Client: The target is an NlpC/P60 family protein from an Acidobacteriota bacterium.

Target sequence: MRGYASAGAVCLMLLGAACASGRGPAPAPFPRPGMPPSWAPAPVVTDPGNAGRIITTALALQGSRYVAGGAAPGGFDCSGFTRYVFGRHGVTLPRTAAEQYREGQAIARDDLQPGDLVFFATTGGGASHVGLAIGDGQFVHAPNQRSAVRIDALDTRYWSQHFLGVRRYAAAGS

Starting binder: MFEVSKENFEKGLKIAEKFKEKYKKRPGEYIKALTLEGILILLFEFYQAGELDEIPEEFLEMFLRNIQKYIDELSQ

Consultant: The structures are computed rather than measured, so every effect on binding is a prediction.

Client: What happens with N8S, F59E and F63R in the binder?

Consultant: Predicted affinity rises, making this the running best. On helix 3, F63 lies against target L61; R63 keeps that contact and hydrogen-bonds to target S64 and the backbone of A60 and Q62. F59E trades packing on target S64 and G74 for a hydrogen bond to G74's backbone. Polar groups may suit this exposed backbone, but the pose shifts and no mutation is isolated. Position 8 makes no stable contact.

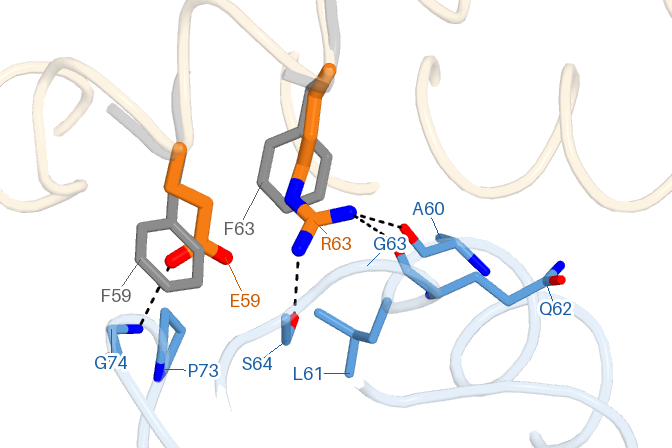
F63R and F59E near target A60 to S64, P73 and G74, with old side chains gray, new ones orange and target residues blue. The close-ups each come from a single predicted structure, whose polar contacts are dashed; only those that persist from model to model count as bonds in the text.

Client: What about L42I?

Consultant: Predicted affinity is essentially unchanged, so leucine stays. From helix 2, it rests against target L61 and R88, which isoleucine only grazes. Looser packing here seems tolerated.

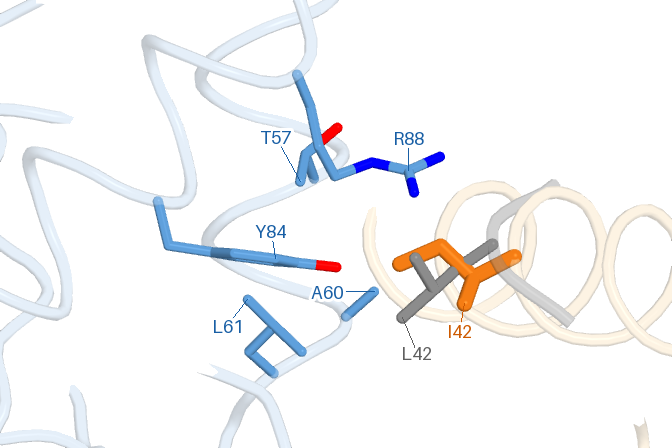
L42I beside target T57, A60, L61, Y84 and R88.

Client: And P27K, E37D and P56N?

Consultant: This candidate underperforms badly in silico. In the running best, loop residue P56 meets target G74, while P27 and E37 on helix 2 skim target D136 and T56, respectively. The variant cannot be placed reliably. Removing both prolines may loosen the binder's backbone, though E37D could also contribute.

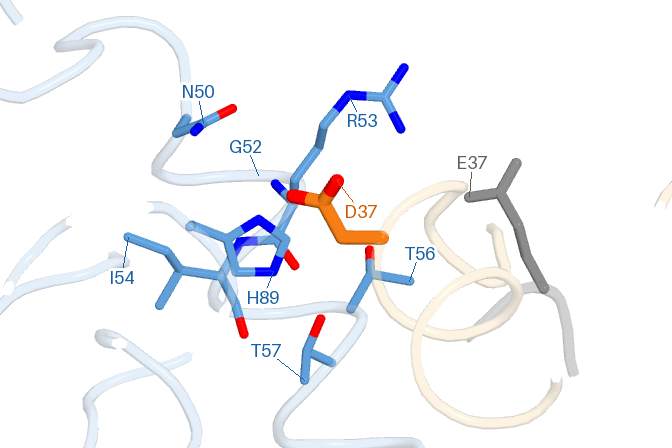
E37D with nearby target residues including R53, T56 and T57.

Client: How do I41Y, L42T and F46Q fare?

Consultant: They come out about level in silico and are not kept. Along helix 2, position 41 stays out of contact, T42 gives up packing on target L61 and R88, and Q46 loses phenylalanine's light touch on target P73, Y84 and R88. The pose shifts, costing binder R63 its backbone bonds and its packing on target L61. Possibly in compensation, binder E59 settles against target S64 and P73, and binder M62 against target Q62.

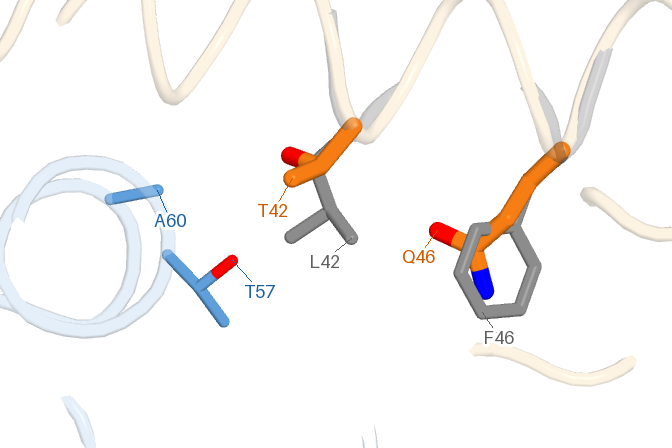
L42T and F46Q with target T57 and A60.

Client: What does L34H do?

Consultant: Predicted affinity falls. This helix 2 leucine packs against target L59, whereas histidine hydrogen-bonds to target T56. The polar bond apparently cannot repay the lost hydrophobic contact, so L34 stays.

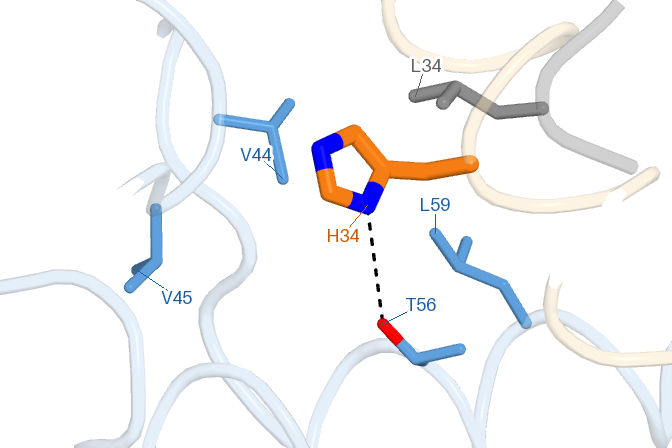
L34H among target V44, V45, T56 and L59.

Client: And V4I?

Consultant: It outperforms the running best in silico and is carried forward. Neither residue at this loop position holds a contact with the target, so the interface does not explain the gain.

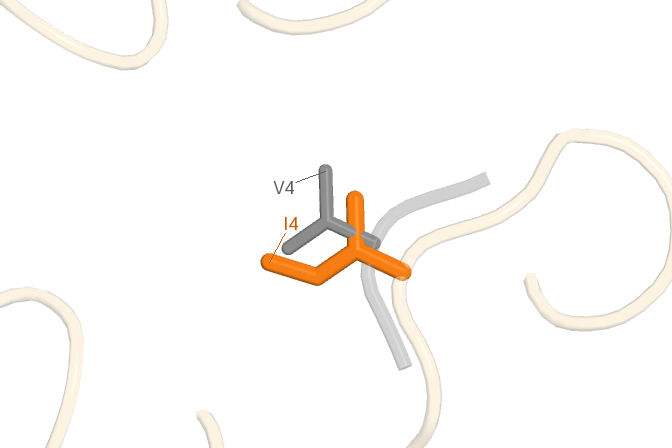
V4I, with no target residue close enough to show.

Client: What about L34Y, G38W and L42S?

Consultant: Predicted affinity is far lower, and no dependable pose emerges. Beforehand, L34 meets target L59, L42 meets target R88, and G38 lies just against target T56 and A60. Tryptophan may not fit where glycine lets the helices approach, and the other mutations may disrupt leucine packing. Their effects cannot be separated.

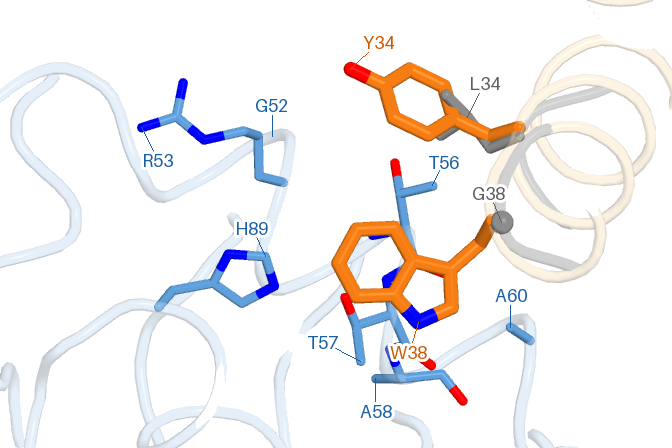
L34Y and G38W near target residues including T56, T57 and A60.

Client: How about P27K, T35V and E37Y?

Consultant: Predicted affinity falls sharply. K27 loses proline's packing on target D136. T35, on helix 2, sits against target L59 and hydrogen-bonds to target Q62; valine lacks the hydroxyl and only brushes both. Y37 packs more fully on target T56 than glutamate does, apparently too little to offset the losses.

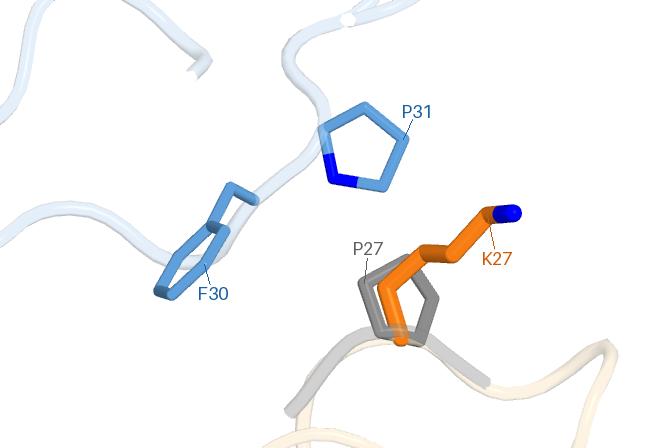
P27K with target F30 and P31.

Client: What comes of Q68K?

Consultant: Predicted affinity hardly moves, and Q68 stays. Neither side chain at this helix 3 position engages the target, which may be why the added charge matters little.

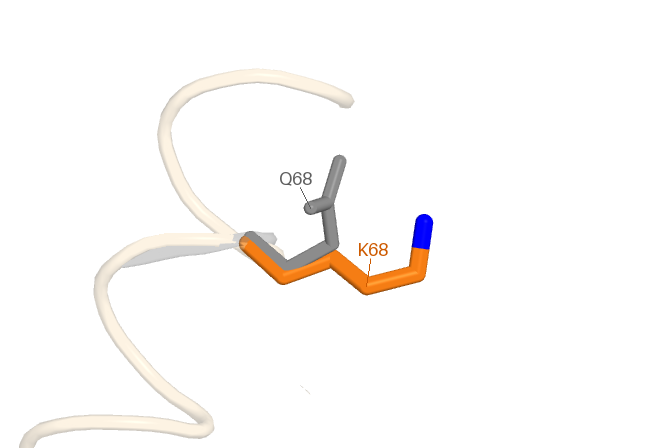
Q68K, with no target residue near enough to draw.

Client: And I39V, E45W and R63A?

Consultant: The candidate underperforms by a wide margin in silico, with no trustworthy pose. In the running best, I39 packs against target A60 and E45 forms a salt bridge with target R88, both from helix 2. Valine is shorter, tryptophan cannot pair charges, and alanine cannot supply R63's hydrogen bonds. Any of these could matter.

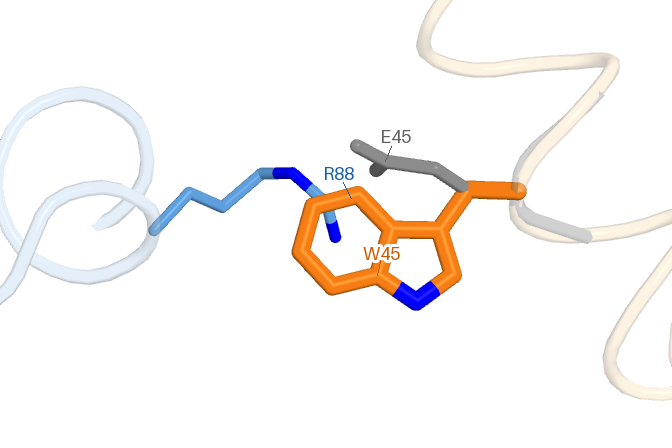
E45W beside target R88.

Client: What does E59D change?

Consultant: Very little in predicted affinity, so E59 remains. The shorter aspartate loses the hydrogen bond to target G74's backbone and merely skims target G63 and S64, suggesting that bond is dispensable.

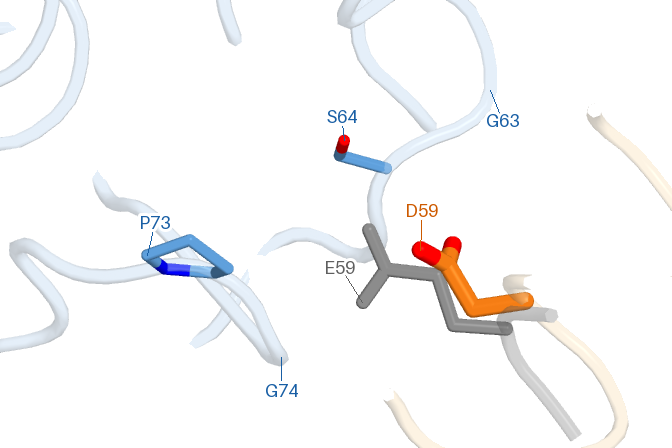
E59D near target G63, S64, P73 and G74.

Client: What about G38A, M62Q and R63Y?

Consultant: Predicted affinity is much lower, and the binder's placement is uncertain. Alanine adds bulk close to target T56 and A60, glutamine replaces the helix 3 methionine lying against target G63, and tyrosine is unlikely to reproduce arginine's hydrogen bonding. Each is a plausible cause.

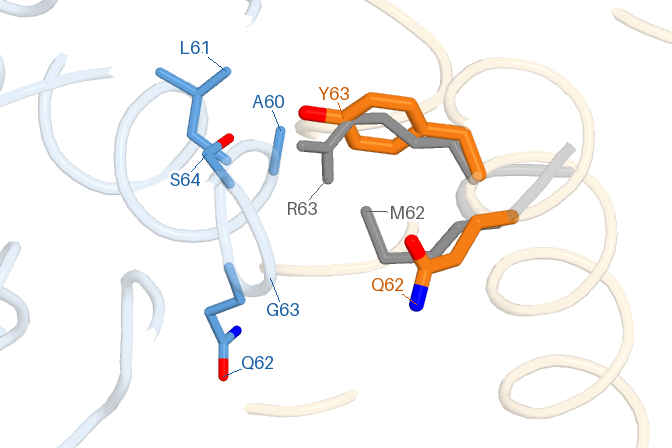
R63Y and M62Q along target A60 to S64.

Client: And L34Y, E59Q and R63H?

Consultant: Predicted affinity falls steeply, without a reliable pose to inspect. Tyrosine may fit poorly against target L59, and histidine probably lacks arginine's reach toward target A60, Q62 and S64. Glutamine could in principle still bond to target G74, but its effect is not isolated.

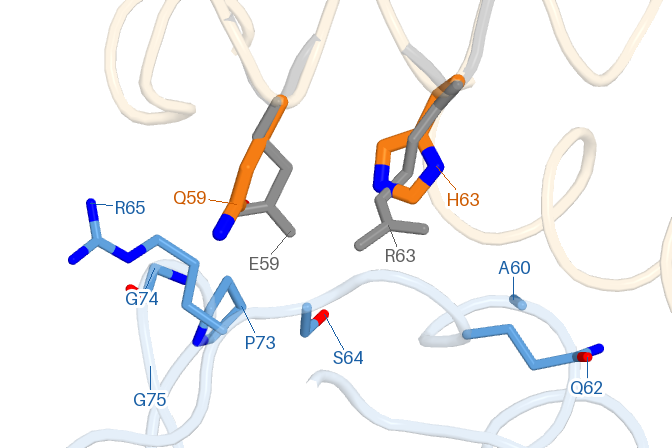
R63H and E59Q near target residues including A60, Q62, S64 and G74.

Client: How do S5T, K6P and E29Q do?

Consultant: Predicted affinity is higher, and this becomes the running best. The positions lie in the opening loop, helix 1 and helix 2, respectively, with no lasting target contact before or after. Proline might steady the start of helix 1, but the contacts offer no explanation.

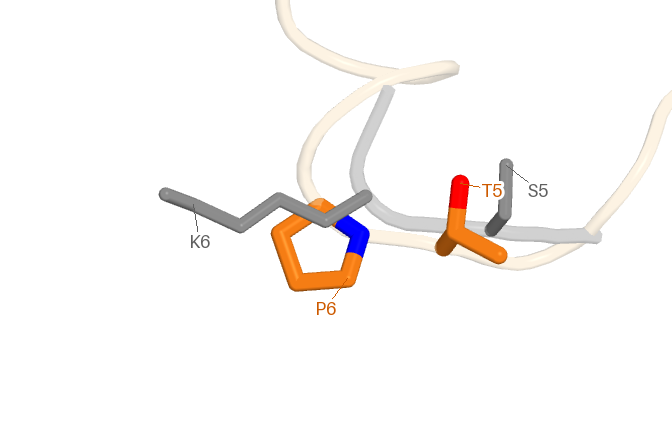
S5T and K6P, with no target residue within drawing range.

Client: What about I39V, F46I and M62F?

Consultant: This candidate underperforms heavily in silico. V39 still meets target A60, and F62 still meets target G63. I46 loses the faint contacts with target P73, Y84 and R88, and binder I31 leaves target V44. These modest changes do not fully explain so large a drop.

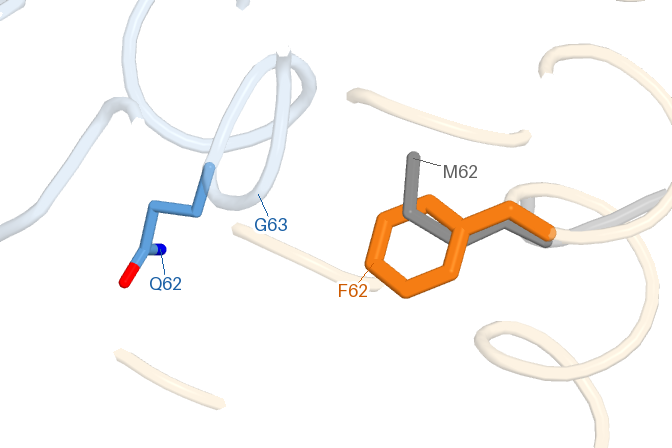
M62F beside target Q62 and G63.

Client: And E10L, F19L and F46Y?

Consultant: Predicted affinity is lower. Positions 10 and 19 on helix 1 stay off the target, and Y46 grazes the same residues as F46. Elsewhere, binder Y30 loses its packing on target T46, as does binder L42 on target R88, so the effect may be indirect.

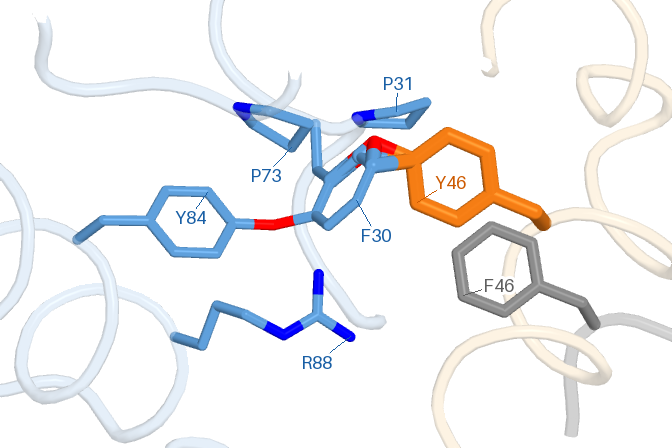
F46Y with target F30, P31, P73, Y84 and R88.

Client: Which design is best overall?

Consultant: The one carrying V4I, S5T, K6P, N8S, E29Q, F59E and F63R, which far outperforms the start in silico and has a confidently predicted interface.

Final binder: MFEITPESFEKGLKIAEKFKEKYKKRPGQYIKALTLEGILILLFEFYQAGELDEIPEEELEMRLRNIQKYIDELSQ

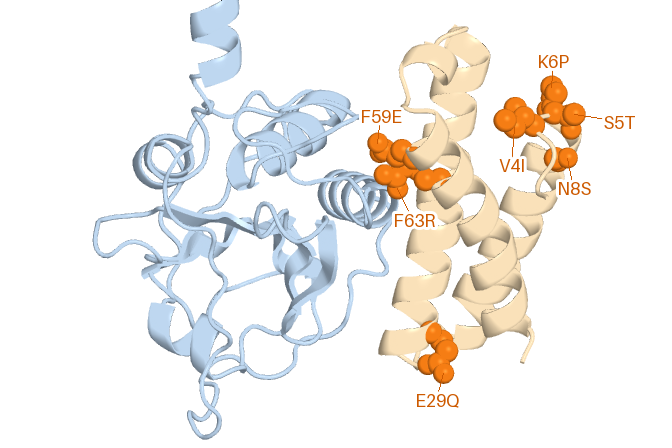
The final complex, with the target pale blue, the binder pale orange and side chains that differ from the start as orange spheres.

Client: What does this target want from a binder?

Consultant: The predictions favor a largely hydrophobic helix 2: P27 against target D136, Y30 against target V44 and T46, I31 and L34 against target L59, and I39 and L42 around target A60. Polar contacts complete that face, with T35 hydrogen-bonding to target Q62 and E45 pairing with target R88. Further along, they favor P56 against target G74, M62 against target G63, and a long hydrogen-bond donor, R63, reaching target S64 and the nearby backbone, although a shifted pose does about as well without those backbone bonds.

Binder position 42 tolerates isoleucine and position 59 aspartate, and mutations away from the interface can help. The predictions argue against histidine at binder position 34. More tentatively, since the evidence comes from combined mutations, they argue against enlarging G38 or L34, shortening I39, or replacing P27, T35, E37, E45, P56, M62 or R63.